Student: The target is ribosome-binding factor A from Gammaproteobacteria: MPRDYPRTRRVGEQIQRELAMLVREQIKDPRLGMTTVSAVQVSRDFSHAKVYVTVLGEPEVQRQSLQVLRRAAGFLRHELGRRMLIRTVPELHFVYDESIERGSRLSDLIEQAVTEDKARHRD

The starting binder is this nanobody, numbered sequentially: QLQLVESGGGLVQPGGSLRLSCEASGFTVGSYNMYWYRQAPGKQRELVAFINQLGDTLYADSVKGRFTISRDNAKNTVYLQMNSLRPEDTAIYYCVTKEFSYEGAVQDWGKGTPVTVSS

Co-folded model of the target and the binder:
């Protein structure tokens, strides 16, 4: 099993609590479905946070909810900075919590997204 | 070795109740997200109930107010109390856990326990 560093785990859990409140209280987009934060995993250098979310509903509701959260990522990061006593607030990367099969690695999903981003910016 | 063993399924009349249990070994249920999913014949799996390591819960609209997820850390067991059962609740119910890290995610599924709501 992967082992998180104690400080990254503690910061991740605090971000999870704050994001749960912020999403519930501050994101008013009606396209956002019933959503909860499943986990927050912070990179070892604290520069990035993967925010796993669970969204109830049909696949279209799930996709729309993820897009709403991704569009709000900058706003949510800014609000985290106002609420938390940390020197650097990580960039937020929302990932849908739907890996339902054995041994799925989030690294494969991220590599796909990074590859797609690189292809878009290659020009 | 990580295992999830569901029990408590069976045949029940509409309006009845069942309590599903998921006994875990190889990890501590209180430290992980725990999920109940179900799959009816010919349908996609759907999330029924969720409890995270902080104790937050989420329920599908179709079961809200009728089903309750809980856990007993001393017994390393997660429960799904199902009340006011309907024929639409007929499905195989799966206990699921997911372990997240920044580098990836791993999930483990139980074998499932069948629930039939019928006269």
């Amino acid at each position: 099993m992967p082992r998180d560093y104690p400080r990254t785990r503690r910061v991740g859990e605090q971000i999870q609590r704050e994001l749960a409140m912020l999403v519930r209280e501050q994101i008013k987009d009606p396209r956002l479905g019933m959503t909860t934060v499943s986990a927050v995993q912070v990179s070892r250098d604290f520069s990035h946070a993967k925010v796993y979310v669970t969204v109830l509903g049909e696949p279209e509701v799930q996709r729309q909810s993820l897009q709403v959260l991704r569009r709000a990522a900058g706003f949510l990061r800014h609000e985290l900075g106002r609420r938390m006593l940390i020197r650097t607030v990580p960039e937020l990367h929302f990932v849908y919590d739907e890996s339902i099969e054995r041994g799925s690695r989030l690294s494969d999903l991220i590599e796909q997204a990074v590859t797609e981003d690189k292809a878009r910016h290659r020009d | 070795q990580l295992q999830l063993v569901e029990s408590g399924g069976g045949l029940v009349q509409p309006g009845g109740s069942l309590r599903l249990s998921c006994e875990a070994s190889g990890f501590t249920v209180g430290s992980y997200n725990m999920y109940w999913y179900r799959q009816a014949p010919g349908k996609q799996r759907e999330l029924v109930a969720f409890i995270n390591q902080l104790g937050d819960t989420l329920y599908a609209d179709s079961v809200k107010g009728r089903f309750t997820i809980s856990r007993d850390n001393a017994k390393n067991t997660v429960y799904l109390q199902m009340n006011s059962l309907r024929p639409e609740d007929t499905a195989i119910y799966y206990c699921v856990t997911k372990e997240f890290s920044y580098e990836g995610a791993v999930q483990d599924w139980g074998k499932g326990t069948p629930v039939t709501v019928s006269s």

However plausible they seem, the structures and binding effects here are computed rather than measured.

Does tyrosine in place of the binder's Ser101 leave binding unchanged?

Tutor: No, predicted binding drops sharply. Ser101, in the CDR3 loop, hydrogen-bonds through its backbone to target Tyr52. With tyrosine there, the binder cannot be placed reliably on the target. A bulky ring may not fit this part of the loop. The start remains our reference, the design to beat.

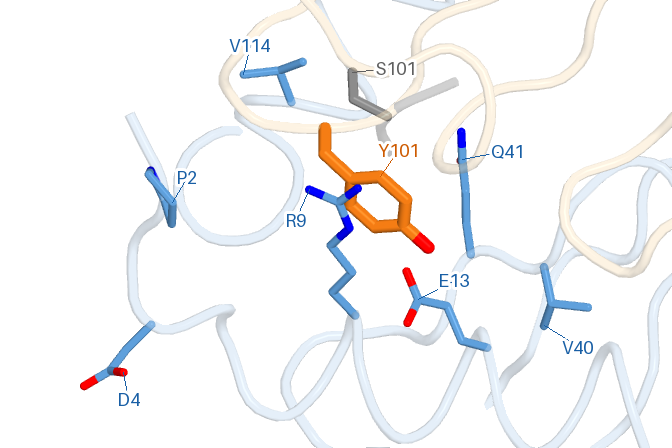
Tyrosine (orange) in place of binder Ser101 (gray), with target residues in blue, including Arg9, Glu13 and Gln41. Throughout, dashed lines are the polar contacts of just the one model drawn; the text follows the consensus of the predictions, so the two can differ.

Student: How would you tag the mutant with arginine in place of Tyr35: better, worse or tie?

Tutor: Worse, by prediction. This CDR1 tyrosine lies against target Asp97 and hydrogen-bonds to it. Arginine might seem a natural partner for aspartate, but the mutant has no dependable binding geometry, so an opposite charge is apparently not enough.

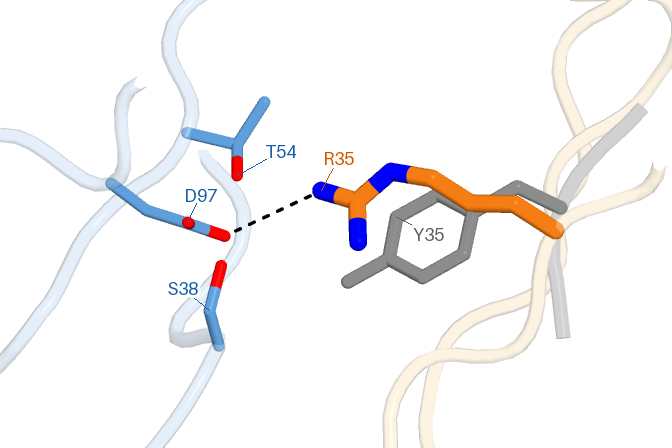
Arginine in place of binder Tyr35, with target Ser38, Thr54 and Asp97.

Student: Does binding survive tyrosine in place of Phe100 intact?

Tutor: Yes, and it is predicted to improve. This CDR3 ring still touches target Ala39, Gln41, Tyr52 and Asp97. It loses a backbone hydrogen bond to Gln41, but reaches Ser38 and hydrogen-bonds to Asp97, plausibly through the added hydroxyl.

The binder also shifts. Its Glu99 forms a salt bridge with target Arg102 and its Ala105 meets target Ser99 and Ile100, while some packing elsewhere is lost. The gain may therefore extend beyond the hydroxyl. This mutant becomes the reference.

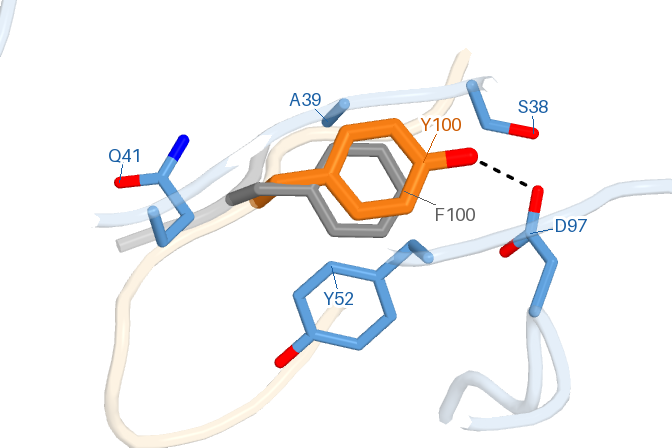
Tyrosine in place of binder Phe100, with target Ser38, Ala39, Gln41, Tyr52 and Asp97.

Student: What's the binding verdict on arginine in place of Tyr102?

Tutor: Unfavorable: much weaker predicted binding. This CDR3 tyrosine rests against target Gln41, Val42, Ser43, His48 and Lys50, and its backbone bonds to Lys50. Arginine yields no convincing complex. The patch probably prefers a flat ring, and a positive charge may sit poorly beside that lysine.

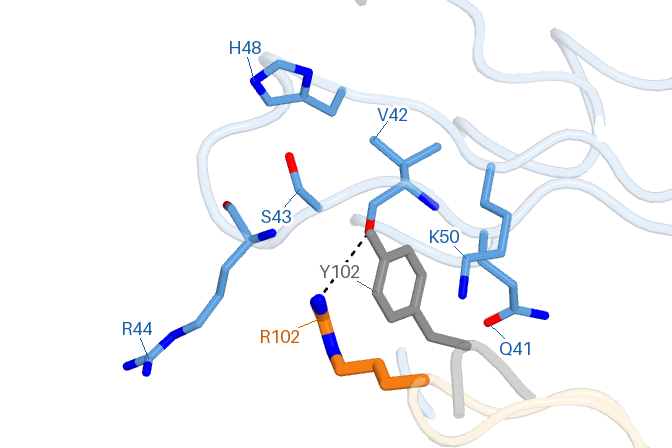
Arginine in place of binder Tyr102, with target Gln41, Ser43, His48 and Lys50.

Student: Does leucine in place of Phe50 leave binding unchanged?

Tutor: No, computed binding goes up. In CDR2, phenylalanine touches target Thr36, whereas leucine reaches both Thr36 and Thr54. Its branched side chain may fit these strand residues better. Although binder Tyr35 loses its hydrogen bond to target Asp97, Leu50 joins Tyr100 in the reference.

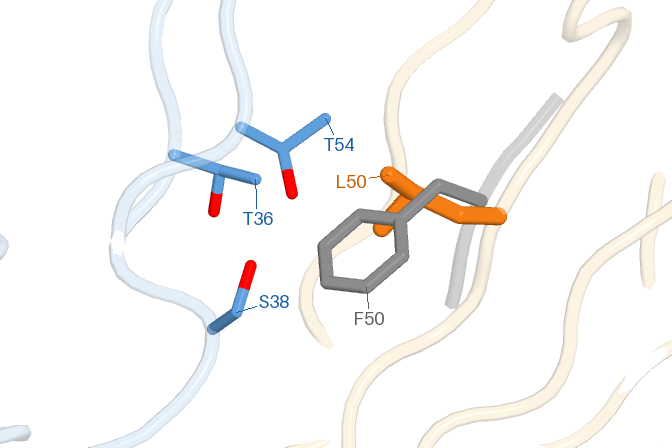
Leucine in place of binder Phe50, with target Thr36, Ser38 and Thr54.

Student: Better, worse or tie for threonine in place of Ser101?

Tutor: A predicted tie. The hydrogen bond to target Tyr52 comes from the backbone, and threonine preserves it. Given the earlier tyrosine result, this position seems to tolerate a small increase in size but not a large ring. The reference keeps serine.

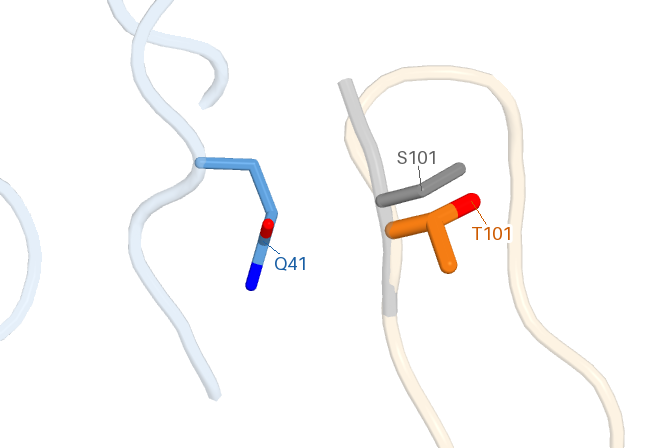
Threonine in place of binder Ser101, with target Gln41.

Student: Does binding come through intact with isoleucine in place of Lys98?

Tutor: No, it is expected to weaken greatly. This CDR3 lysine forms a salt bridge with target Asp97. Isoleucine touches target Ile100 instead and has no charge to offer. The binder also loses salt bridges from Arg45 to target Glu101 and from Glu99 to target Arg102, plus the backbone bond from Gly104 to target Tyr52. The lysine may help hold a wider network together.

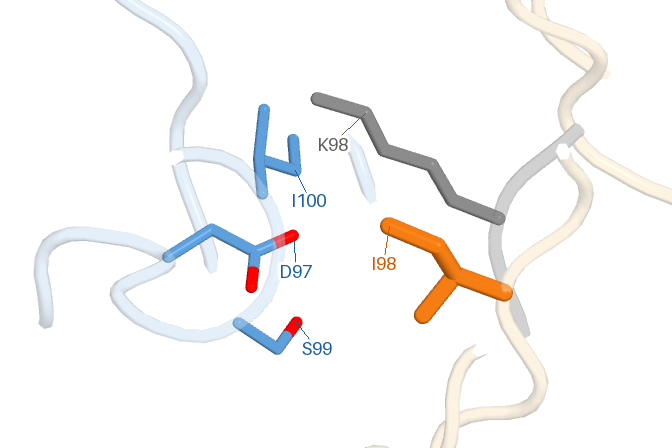
Isoleucine in place of binder Lys98, with target Asp97, Ser99 and Ile100.

Student: What's the verdict on phenylalanine in place of Tyr102, together with serine in place of Gln107?

Tutor: Favorable: stronger modelled binding. Binder Phe102 covers much the same patch as tyrosine, trading target Val42 for Ala49. Further along CDR3, Ser107 gives up glutamine's packing but keeps a hydrogen bond to target Ser99 and backbone pairing with target Ile100 and Arg102.

Binder Tyr35 and Lys98 both gain hydrogen bonds to target Asp97, while Tyr100 loses touch with target Ser38. Both edits enter the reference, and neither can take the credit alone.

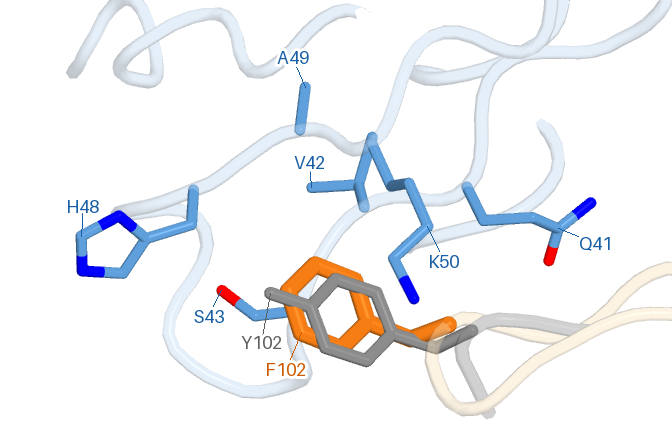
Phenylalanine in place of binder Tyr102, with target Gln41, Val42, Ser43, His48, Ala49 and Lys50.

Student: Is binding unchanged with isoleucine in place of Val106 and tyrosine in place of Asp108?

Tutor: No, it falls steeply in the prediction. Both original CDR3 residues lie against target Arg102, and the aspartate forms a salt bridge with it. Neither replacement keeps a lasting contact, and binder Ala105 loses its hold on target Ser99 and Ile100. Removing the charge pair is a likely cause, though the isoleucine may contribute.

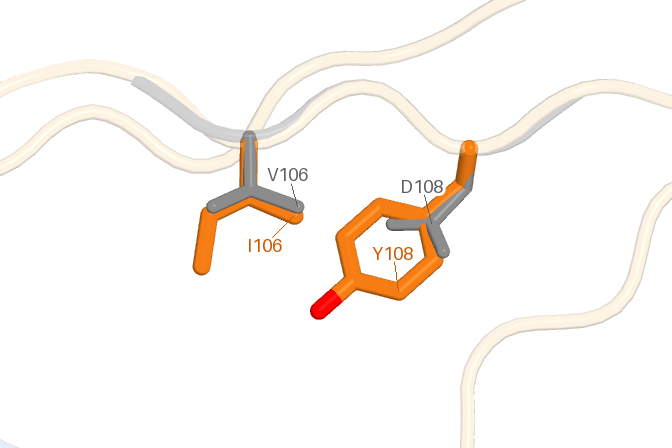
Isoleucine and tyrosine in place of binder Val106 and Asp108, with the old binder laid onto the new pose and no target residue close enough to draw.

Student: Which tag fits tryptophan in place of Phe102: better, worse or tie?

Tutor: Tie, as computed. The larger ring keeps phenylalanine's contacts and adds target Val42, while binder Glu103 comes near the like-charged target Asp117. These effects may cancel, or the extra ring area may simply matter little. Phenylalanine stays.

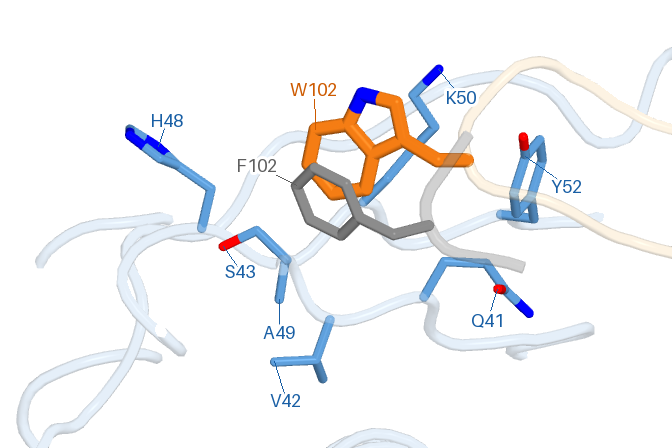
Tryptophan in place of binder Phe102, with target Gln41, Val42, His48 and Lys50.

Student: Does binding survive tyrosine in place of Leu50 and methionine in place of Val106 intact?

Tutor: No, it is predicted to weaken. Tyrosine still touches target Thr36 and Thr54, and methionine keeps target Arg102 while adding Ile100, so the contacts don't explain the loss. Leucine's earlier advantage over phenylalanine hints that a ring suits binder position 50 less well, but this pair cannot settle that.

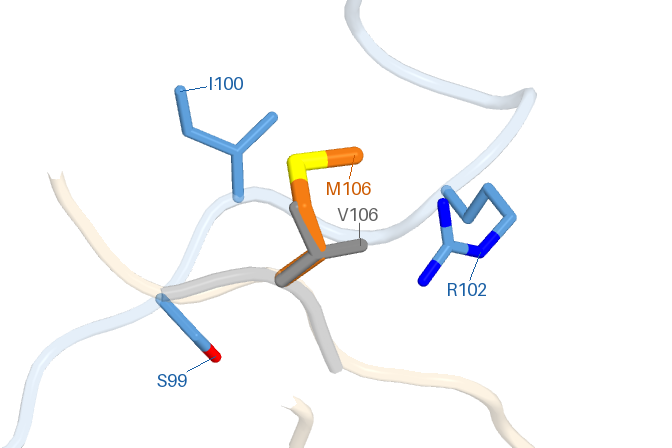
Methionine in place of binder Val106, with target Ser99, Ile100 and Arg102.

Student: What's the binding verdict on glutamate in place of Ser107?

Tutor: Unfavorable: weaker computed binding. Glutamate keeps serine's hydrogen bonds and adds packing against target Ser99, Ile100 and Glu101. However, binder Tyr35 and Lys98 lose hydrogen bonds to target Asp97, and Lys98 leaves target Ser99. Those bonds are also missing in the Leu50 reference that still has Gln107, so a long side chain may disturb its neighbors. A negative charge beside target Glu101 could add to the cost.

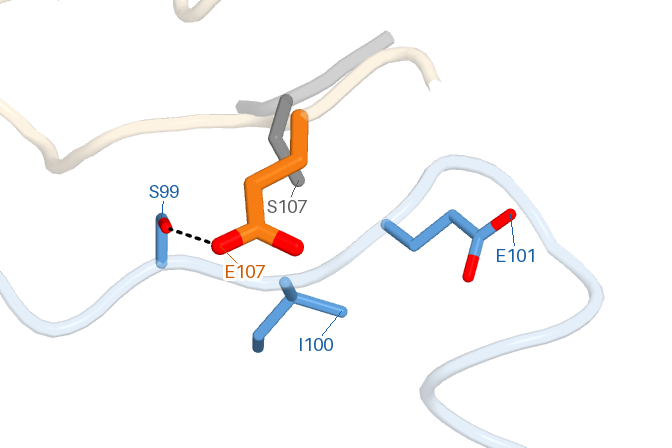
Glutamate in place of binder Ser107, with target Ser99, Ile100 and Glu101.

Student: Tag the mutant with tryptophan in place of Tyr32 and valine in place of Gly104: better, worse or tie?

Tutor: The prediction is a tie. Neither ring at position 32, in CDR1, has a persistent target contact. In CDR3, valine loses glycine's backbone bond to target Tyr52 but touches target Ile100. Binder Glu103 gains a backbone bond to target Lys50, and Ala105 settles against target Tyr52. It looks like an even exchange, and neither edit is kept.

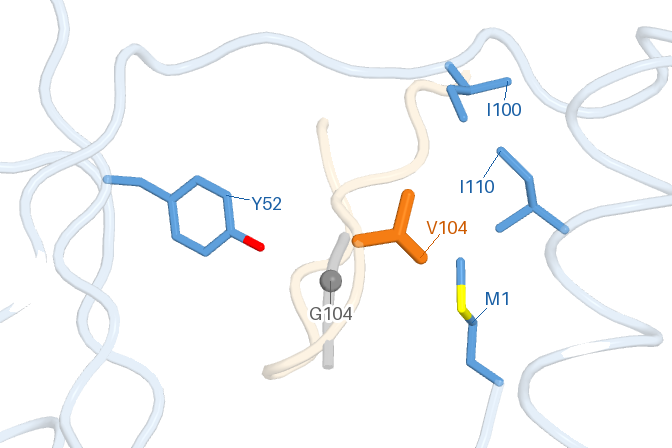
Valine in place of binder Gly104, with target Tyr52 and Ile100.

Student: Does tryptophan in place of Tyr32, on its own, leave binding unchanged?

Tutor: Yes, predicted binding is about the same. Again neither residue engages the target steadily, which suggests that the previous tie hides no large opposing effects of the tryptophan and valine.

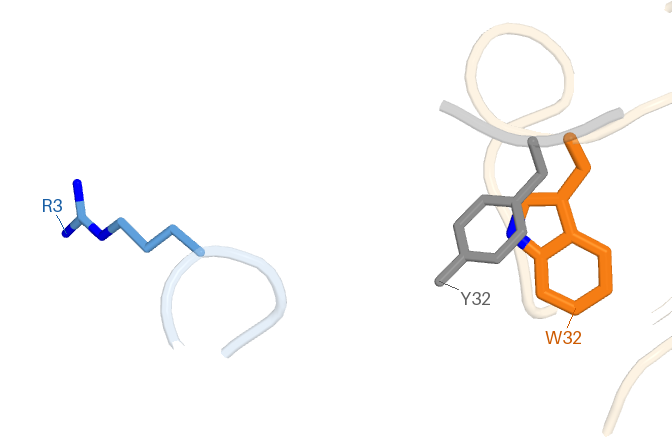
Tryptophan in place of binder Tyr32, with target Arg3.

Student: Does binding stay intact with arginine in place of Gln53 and isoleucine in place of Leu58?

Tutor: No, modelled binding weakens severely. Both edits lie in CDR2. Gln53 hydrogen-bonds to Gln16 on a target helix, whereas arginine only grazes target Glu13, Gln16 and Gln41. Leu58 spreads over target Met34, Thr35, Thr36, Thr54 and Leu56, while isoleucine, which branches nearer the backbone, misses Met34 and Thr35. Either loss, or both, could be responsible.

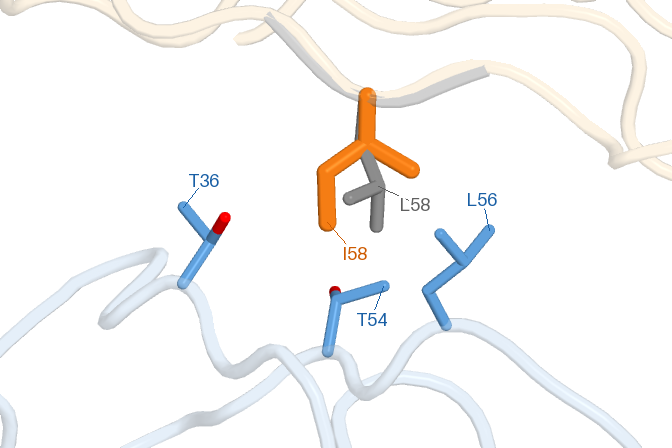
Isoleucine in place of binder Leu58, with target Thr36, Thr54 and Leu56 and the old binder laid onto the new pose.

Student: What's the verdict on arginine in place of Tyr32?

Tutor: Indifferent: no real change is predicted. Like tyrosine and tryptophan, arginine finds no stable partner on the target, which probably explains why its charge matters so little. Tyrosine stays.

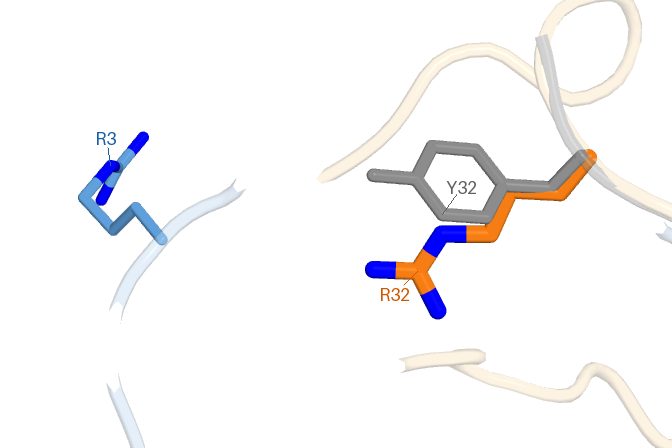
Arginine in place of binder Tyr32, with target Arg3.

Student: Do leucine in place of Tyr35 and threonine in place of Ser107 leave binding unchanged?

Tutor: No, predicted binding goes down. Leucine cannot make tyrosine's hydrogen bond to target Asp97 and only brushes target Ile100. Threonine still bonds to target Ser99 but loses the backbone pairing with Ile100 and Arg102. The binder shifts, and although its Tyr100 gains contacts, other losses include the salt bridge from its framework Arg45 to target Glu101. The effects of the two edits cannot be separated.

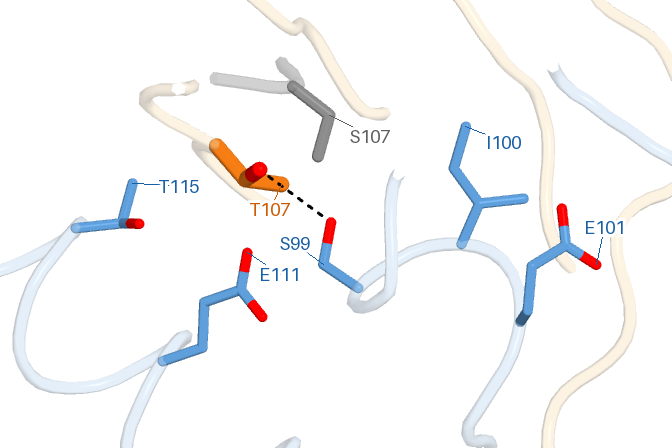
Threonine in place of binder Ser107, with target Ser99, Ile100 and Glu101.

Student: Which design ranks highest overall?

Tutor: The reference carrying Leu50, Tyr100, Phe102 and Ser107. It is predicted to bind far better than the start, and its interface is modelled with confidence. Its sequence is: QLQLVESGGGLVQPGGSLRLSCEASGFTVGSYNMYWYRQAPGKQRELVALINQLGDTLYADSVKGRFTISRDNAKNTVYLQMNSLRPEDTAIYYCVTKEYSFEGAVSDWGKGTPVTVSS

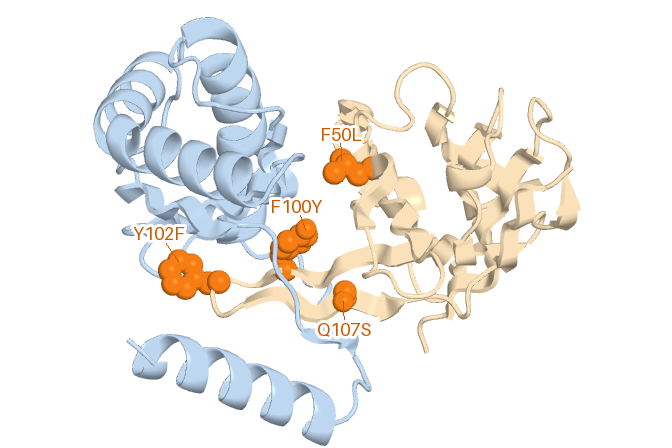
The whole final complex, with the target pale blue, the binder pale orange and the side chains that differ from the start as orange spheres.

Student: What does this target want from a binder?

Tutor: The predictions favor polar partners around target Asp97: a positive lysine at binder position 98 and hydrogen-bonding tyrosines at 35 and 100. Nearby, they favor binder Arg45 and Asp108 opposite target Glu101 and Arg102, and a small serine at 107, whose backbone pairs with the target's.

Against the target's strands, they favor an aromatic ring at binder position 102, a small side chain at 101 and leucine at 50. Binder Gln53 and Leu58 seem worth keeping, though they are only tested together, while position 32 tolerates both replacements tried.

On the binder, the predictions argue against arginine at 35 or 102, a bulky ring at 101, glutamate at 107, and giving up the salt bridges at 98 or 108. Extra packing alone is a poor guide, especially when it comes at the expense of the bonds around target Asp97.